Biochemist: The feature that stands out on this target, the Hint domain-containing protein from the Parcubacteria group, is an exposed tryptophan, with lysines, glutamates and more aromatic residues around it. The binder is a minibinder of 79 residues.
The target's sequence is: MKNYEQEKEPHFVDLFSPEMESRLRAEGKMYSRKIEPIRGAEHVTKPTIVETRLPDGTVESIEEAKAGDWIITGSKGERFVFTDKKFHDLYIADTLGGWIPRNRRVVALHNPFRKAVKIQAPWGTPEKLAYQEGSEKAIFVAEVAPDGTLTKDRYIIGDNEMLLNNYELIP
The starting binder, our first template, is: MLSRRERRVLRRVLRELRDYFRYQGSPPRASARLALDEVERERDGDGDSYRFRFRTRDGWRIDARLDDDTLTIRSRPLR

Folding the sequences together gives this model.
């Protein structure tokens, strides 16, 4: 059963291998993430309903924000829900009120394999696996902890244009 | 145009894409601006397989393939 899939499968890359860890650190470049500013954030104390639209324009789901979650109002008024952990991963309180994006750093490395690649994505679980694929122009990314170590959040960005749209090179 | 089953699967895919977009810098607003161009459903004898093709307003194609609970995401420019 694997013969057909092997013929069509991109090159699998283990971003946690010693080889890739070394390449990320030696050849990668540091960027800061461009996290979109928000108008406001509400820490939820009791279940609250937040409406979601599907891409075809219909209102198909109602998302419940649980106690402890955050309801975020984006710069264009859009509303969405983060868990407490995810909210604080991205935003920090401003001393003058409100919330500002954290300064999050990543290391980015252009795909050195000159072929399509596939990785295990950081949002998967053993029960619900997730993968990303990229072309030969893809960018491997690893997030950087405050102490300078590479975290387990490692993923692909589609190409250099997408990288520069969402990340800023740290000289 | 989507069947009820396709809409249920789509909702799941969109929830998972929120994590993908989070890693791309502007995930919630980007997901709200997706347009669904195609959906393909493949034989479900050994498990359900769905392919969703989206485009963003800023010129990207996002392909999401769901094979039996395994989600694979690929993005590329439309041009």
């Amino acid at each position: 059963m694997k013969n057909y899939e092997q013929e069509k499968e991109p090159h699998f890359v283990d971003l946690f291998s010693p080889e890739m860890e070394s390449r990320l650190r030696a050849e990668g470049k540091m960027y800061s993430r461009k996290i979109e500013p928000i108008r406001g954030a509400e820490h939820v104390t009791k279940p609250t309903i937040v409406e979601t639209r599907l891409p075809d324009g219909t209102v198909e789901s109602i998302e419940e924000a649980k106690a402890g979650d955050w309801i975020i109002t984006g710069s264009k008024g859009e509303r969405f829900v983060f868990t407490d952990k995810k909210f604080h991963d991205l935003y920090i309180a401003d001393t003058l009120g409100g919330w500002i994006p954290r300064n999050r750093r990543v290391v980015a490395l252009h795909n050195p394999f000159r072929k399509a690649v596939k990785i295990q994505a950081p949002w998967g679980t053993p029960e619900k696996l997730a993968y990303q694929e990229g072309s030969e122009k893809a960018i491997f990314v690893a997030e950087v902890a405050p102490d300078g170590t590479l975290t387990k959040d490692r993923y692909i960005i589609g190409d250099n244009e997408m990288l520069l749209n969402n990340y800023e090179l740290i000289p | 145009m989507l069947s009820r089953r396709e809409r249920r699967v789509l909702r799941r895919v969109l929830r998972e894409l929120r994590d993908y977009f989070r890693y791309q810098g502007s995930p919630p607003r980007a997901s709200a601006r997706l347009a669904l161009d195609e959906v393909e459903r493949e034989r479900d004898g050994d498990g359900d397989s769905y392919r969703f093709r989206f485009r963003t307003r800023d010129g990207w194609r996002i392909d999401a393939r769901l094979d039996d609970d395994t989600l694979t995401i690929r993005s590329r420019p439309l041009r």
How firmly can we speak about any change to it?

Structural biologist: Only as firmly as a model allows: the structures and the binding effects are all computed, and however plausible they look, nobody has measured them. The tryptophan is W123 of the target. In the modelled complex, the binder's first helix brings D19, Y20 and Y23 against it, while the binder's fourth strand pairs with the target strand holding Y131 and E133.

Biochemist: Start where that helix gives way to a loop. The binder's S26 only grazes K34 and E36 of the target. If S to P at position 26 were made, would you call the result a stronger or weaker binder?

Structural biologist: Weaker, by prediction. The model doesn't settle on a reliable placement for P26, so its new contacts can't be read. The change puts three prolines in a row, and that stiffness may suit the turn poorly. The template stays as it is.

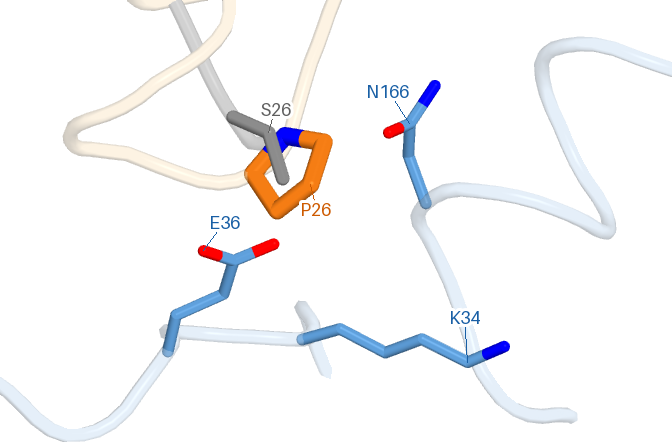
S to P at position 26, with the old side chain in gray, the new one in orange and the target's K34, E36 and N166 in blue. Each close-up shows one of several predicted models, with close polar atoms joined by dashes; some don't hold up in repeat predictions, and the text doesn't count them.

Biochemist: Near the binder's other end, P77 in the fourth strand makes slight contact with the target's D159. True or false: P to F at position 77 would boost the binder's affinity for the target.

Structural biologist: False; predicted affinity goes down. Here too the modelled position of the new side chain is too uncertain to interpret, so the contacts don't explain the loss. We keep the template.

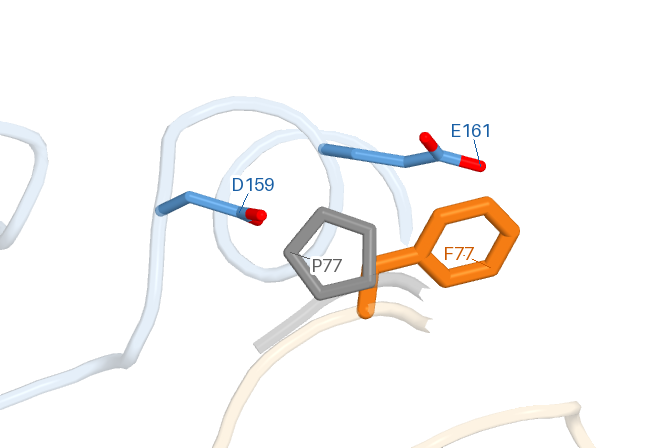
P to F at position 77, shown with the target's D159 and E161.

Biochemist: In the same strand, I73 rests its side chain on W123, and its backbone hydrogen-bonds with the backbone of Y131 and E133 in the target. Rate I to F at position 73 as positive, negative, or null for affinity.

Structural biologist: Negative, most likely, according to the model. Yet F73 keeps the contact with W123 and both backbone partners, so the listed contacts don't account for the drop. Perhaps the bulkier ring fits less comfortably. The template is unchanged.

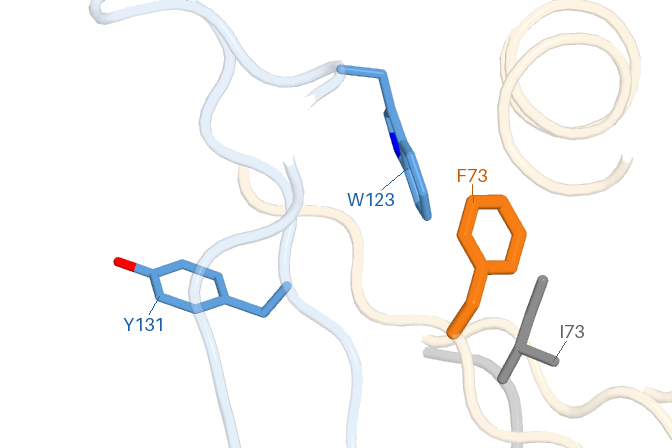
I to F at position 73, shown with the target's W123 and Y131.

Biochemist: Back to the first helix. R22 lies against the target's K86, positive beside positive, while its backbone hydrogen-bonds to R33 of the target. Should I prioritize R to W at position 22 when choosing which binders to make?

Structural biologist: Yes, prioritize it; binding is predicted to rise. W22 keeps the backbone bond to R33 and now lies on the target's L90. The likely reason is that an awkward pairing of like charges gives way to a greasy contact. The whole pose also shifts, bringing R18 closer along E63, P27 onto E36 and R29 into a hydrogen bond with T52, so some of the gain may come from there. The binder with W22 becomes the template.

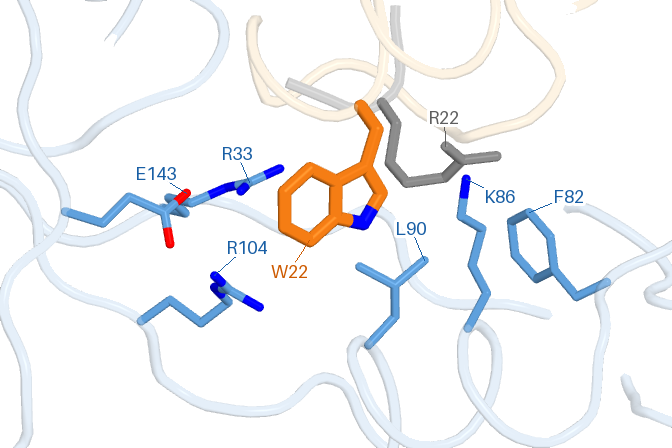
R to W at position 22, shown with the target's R33, F82, K86, L90, R104 and E143.

Biochemist: On that new template, A35 in the first strand just brushes the target's P55. What's the binding verdict on A to E at position 35?

Structural biologist: Indifferent: no real change is expected. E35 finds no lasting partner on the target, and R29 loses its hydrogen bond to T52. A spot with so little contact probably has little to lose. The template stands.

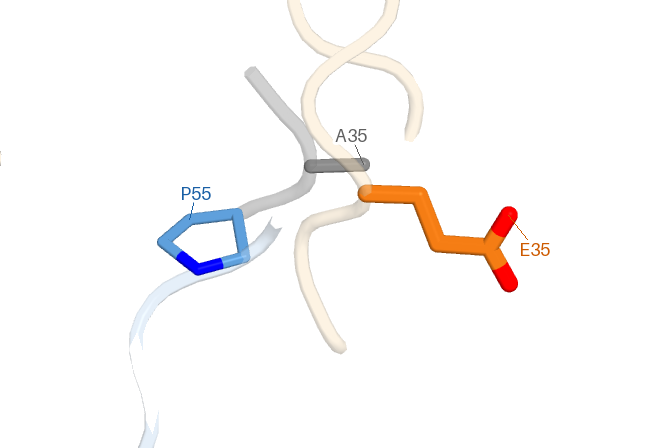
A to E at position 35, shown with the target's P55.

Biochemist: Now the tryptophan itself. Y20 of the binder lies on W123 and also touches the target's Q132. If Y to L at position 20 were made, would the binder come out stronger or weaker?

Structural biologist: Weaker, and by a large predicted margin. L20 still reaches W123 but loses Q132. The pose shifts as well: Q24 gives up its backbone hydrogen bond to N166 and P28 leaves F82, while R15 reaches E63 and W22 reaches Y91. Leucine is greasy but has no aromatic ring to set against the tryptophan, which may be the main cost. We return to the template.

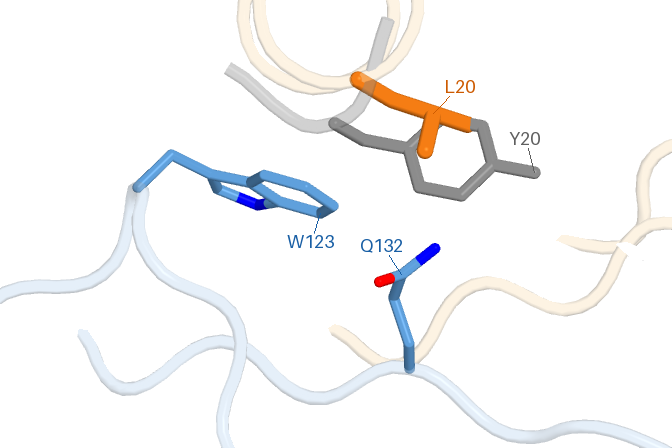
Y to L at position 20, shown with the target's W123 and Q132.

Biochemist: At the tail of the binder, R79 has no steady contact with the target in the current template. True or false: R to N at position 79 would boost affinity.

Structural biologist: False; predicted affinity stays level. N79 makes no steady contact either. The pose moves somewhat, and P27's contact with E36 and R29's bond to T52 both disappear, with no predicted penalty. Swapping one unengaged side chain for another plausibly matters little. The template remains.

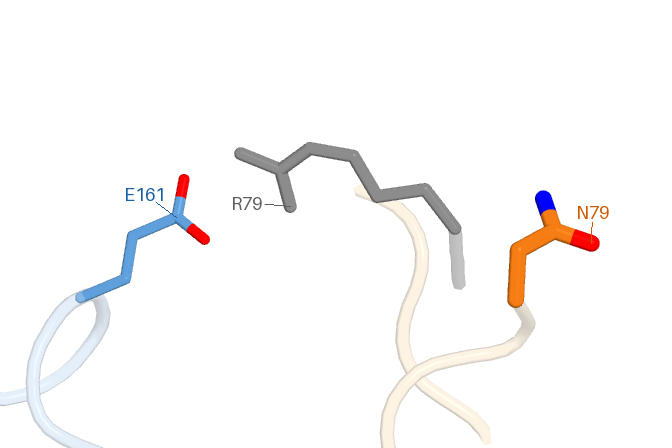
R to N at position 79, shown with the target's E161.

Biochemist: R18, in the first helix, forms a salt bridge with the target's E63 and lies along it. How would you rate R to K at position 18: positive, negative, or null?

Structural biologist: Null, most likely, in the model's view. K18 keeps the salt bridge but not the broader contact with E63. W22 picks up K86, while P27 and R29 lose E36 and T52. Either side chain brings the positive charge that E63 can pair with, which probably explains the tie. The template is kept.

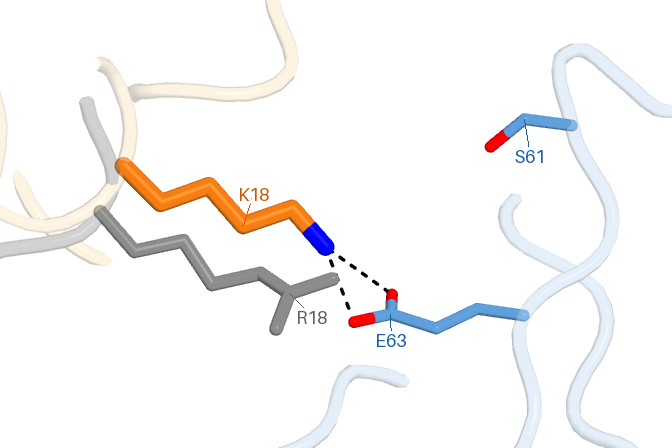
R to K at position 18, shown with the target's S61 and E63.

Biochemist: Y23 looks busy. It touches P122, W123, D153 and Y155 of the target, hydrogen-bonds to D153, and uses its backbone to bond with Y155 and Y167. Should Y to V at position 23 be a priority?

Structural biologist: No, deprioritize it; binding is predicted to fall steeply. V23 keeps only a contact with Y155. The pose shifts, and Q24 loses its backbone bond to N166. R7 and R11 gain salt bridges with E60, but these don't rescue the prediction. Valine is small and has neither ring nor hydroxyl, so it can't replace what tyrosine does here. The template doesn't change.

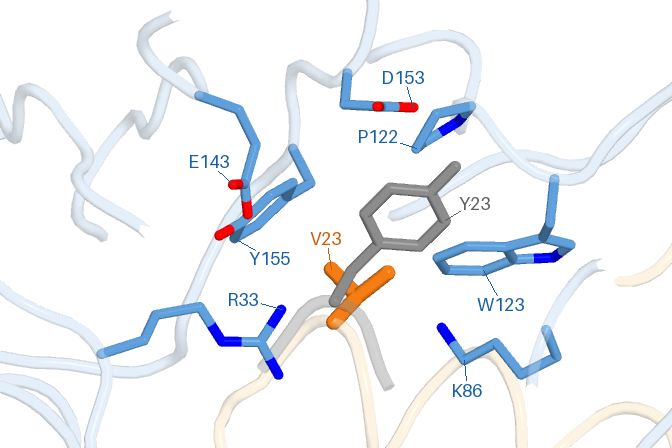
Y to V at position 23, shown with the target's R33, K86, P122, W123, E143, D153 and Y155.

Biochemist: E38, in the first strand, has no steady partner on the target. What's the verdict on E to D at position 38?

Structural biologist: Indifferent: the model expects no real change. D38 is equally unengaged. Elsewhere, R18 gains a hydrogen bond to the backbone of V81, and R29 loses T52. The charge is the same and the site is away from the main contacts, so a level result is unsurprising. The template holds.

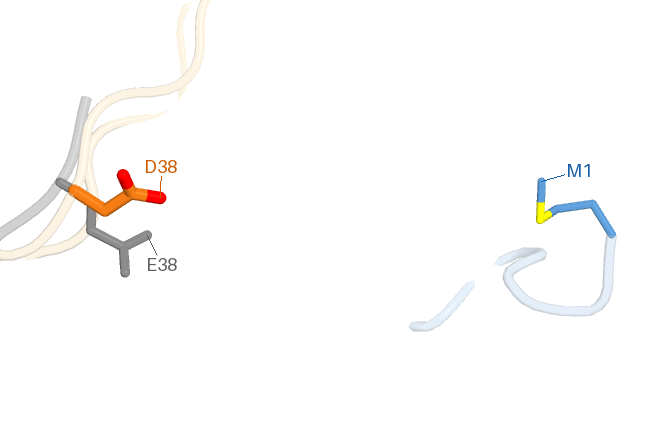
E to D at position 38, shown with the target's M1.

Biochemist: In the first helix, one turn before Y20, E16 makes only slight contact with the target's W123 and A130. Would E to D at position 16 give a stronger or a weaker binder?

Structural biologist: Stronger, by prediction. D16 settles against W123. R12 is no longer held so close to the like-charged K128, though Y20 loses its touch on Q132 and R18 lies less closely along E63. The shorter acid may simply fit better beside the tryptophan while keeping its negative charge. The template now carries both W22 and D16.

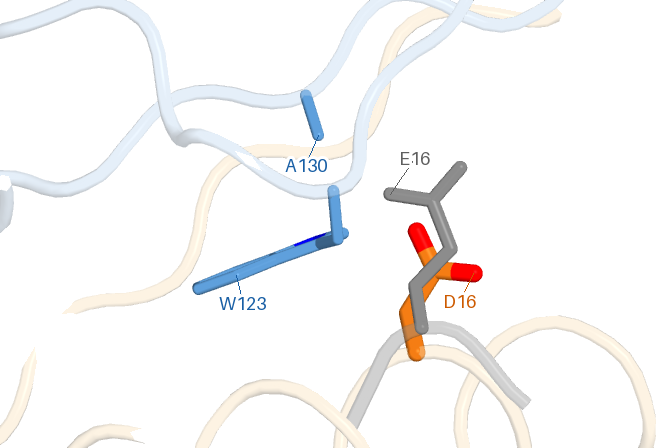
E to D at position 16, shown with the target's W123 and A130.

Biochemist: With D16 in place, Y20 rests on W123 alone. Let me ask again, then: true or false, Y to L at position 20 would now boost affinity?

Structural biologist: False; predicted affinity goes down, plainly though not as drastically as before. This time L20 touches both W123 and Q132, R15 gains a salt bridge with E63, and Y23 adds a backbone bond to Y155. The prediction still falls despite those gains, which fits the idea that the aromatic ring is what counts against W123. Y20 stays in the template.

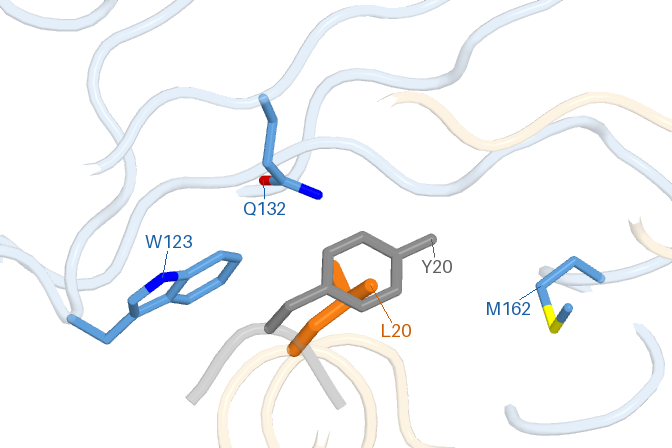
Y to L at position 20 on the newer template, shown with the target's W123, Q132 and M162.

Biochemist: L36, in the first strand, only grazes the target's P55. Rate L to G at position 36 for affinity.

Structural biologist: Negative, most likely, on the model's evidence. G36 has no steady contact with the target. So slight a lost touch hardly explains the result; glycine is also flexible, and it may loosen the strand. The template is retained.

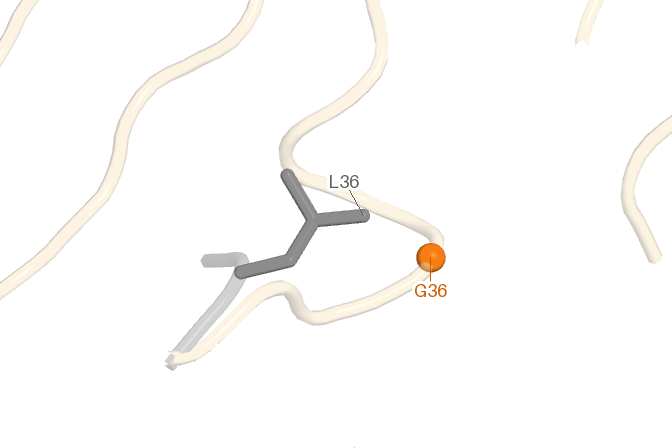
L to G at position 36, with the old binder laid onto the new pose and no target residue close enough to be drawn.

Biochemist: At the very start of the chain, L2 has no steady contact with the target. Should I prioritize L to Y at position 2?

Structural biologist: No particular reason; predicted binding is unchanged. That is curious, because Y2 does reach the target's L54, R12 hydrogen-bonds to the backbone of K128, and R65 forms a salt bridge with E133. Only P27's contact with E36 is lost. The contacts don't explain why this brings no benefit. We stay with the template.

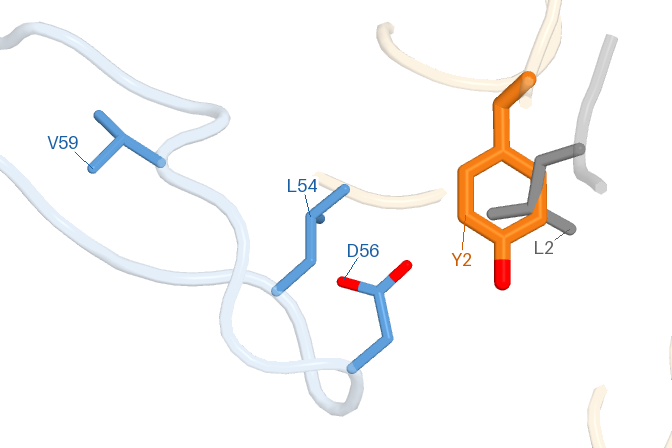
L to Y at position 2, shown with the target's L54, D56 and V59.

Biochemist: L34, in the loop before the first strand, sits against P55 of the target. What's the verdict on L to K at position 34?

Structural biologist: Unfavorable: weaker binding is predicted. The binder's new K34 has no steady contact with the target, and a fresh hydrogen bond from R12 to the backbone of K128 doesn't make up for it. A charged side chain is probably a poor substitute for a greasy one beside a proline. L34 remains in the template.

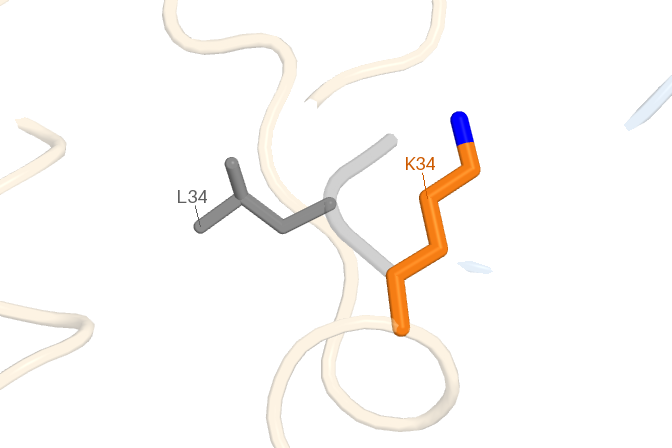
L to K at position 34, with the old binder laid onto the new pose and no target residue close enough to be drawn.

Biochemist: R57 is in a loop and has no lasting contact with the target. Does R to N at position 57 make a stronger binder or a weaker one?

Structural biologist: Neither; the prediction is comparable to before. N57 makes no steady contact. R12 gains a hydrogen bond to the backbone of K128 and Y20 touches Q132 again, without visible benefit. The site itself seems to be a bystander. The template is as it was.

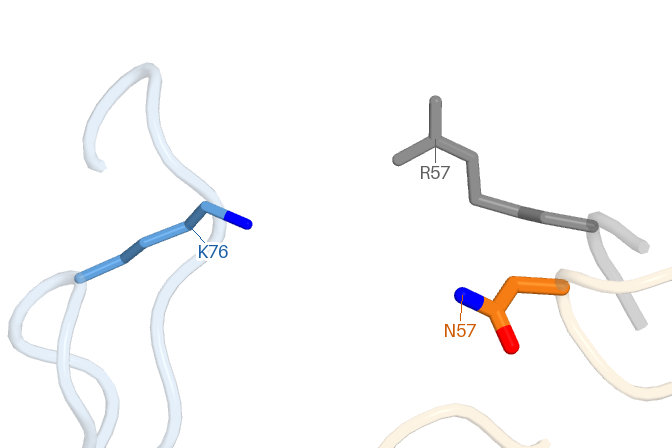
R to N at position 57, shown with the target's K76.

Biochemist: D69, in the loop leading into the fourth strand, lies against the target's K128. True or false: D to E at position 69 would boost affinity.

Structural biologist: False; predicted affinity stays level. E69 makes the same contact with K128. Both residues are acidic, so either can sit comfortably beside a lysine. The template is not replaced.

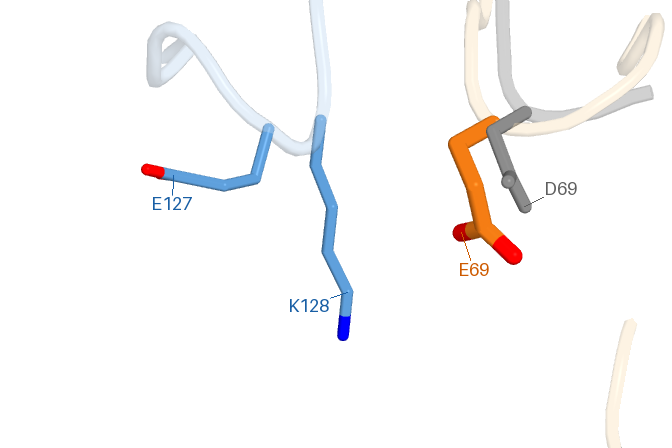
D to E at position 69, shown with the target's E127 and K128.

Biochemist: So which design is the best overall?

Structural biologist: The template with two changes, R to W at position 22 and E to D at position 16. It is predicted to bind far better than the starting binder.
Its sequence is: MLSRRERRVLRRVLRDLRDYFWYQGSPPRASARLALDEVERERDGDGDSYRFRFRTRDGWRIDARLDDDTLTIRSRPLR

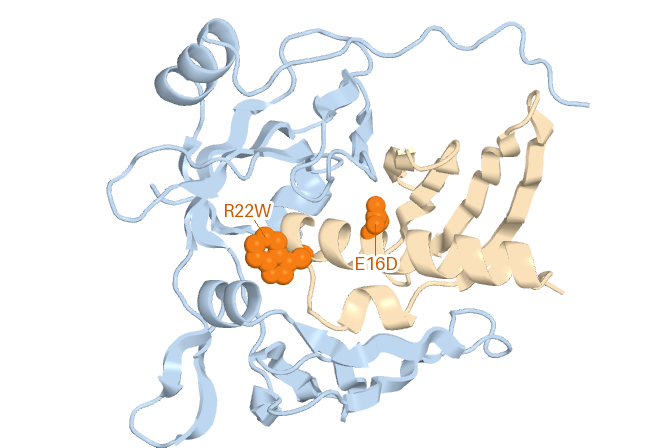
The whole final complex, with the target in pale blue, the binder in pale orange and the side chains that differ from the start as orange spheres.

Biochemist: What does this target want from a binder, then?

Structural biologist: Above all, the predictions favor a first helix that covers W123 with aromatic residues. Tyrosine at 20 is favored over leucine on both templates tried, and tyrosine at 23, which also bonds to D153, is favored over valine. At 22, beside K86 and L90, a large greasy side chain is preferred to a positive one, though the shift in pose may share the credit. At 16, the shorter acid is preferred to the longer.

Charge matters by type more than by exact shape: arginine or lysine at 18 serves E63, and aspartate or glutamate at 69 serves K128. Leucine looks worth keeping at 34, against P55, and at 36, where the reason is less clear.

The predictions advise against proline at 26 and phenylalanine at 73 or 77, even though the contacts don't fully say why. Positions 2, 35, 38, 57 and 79 tolerate the single changes tried, so they offer freedom but no predicted gain so far. And new contacts alone are a poor guide: several changes gain them with no predicted improvement in binding.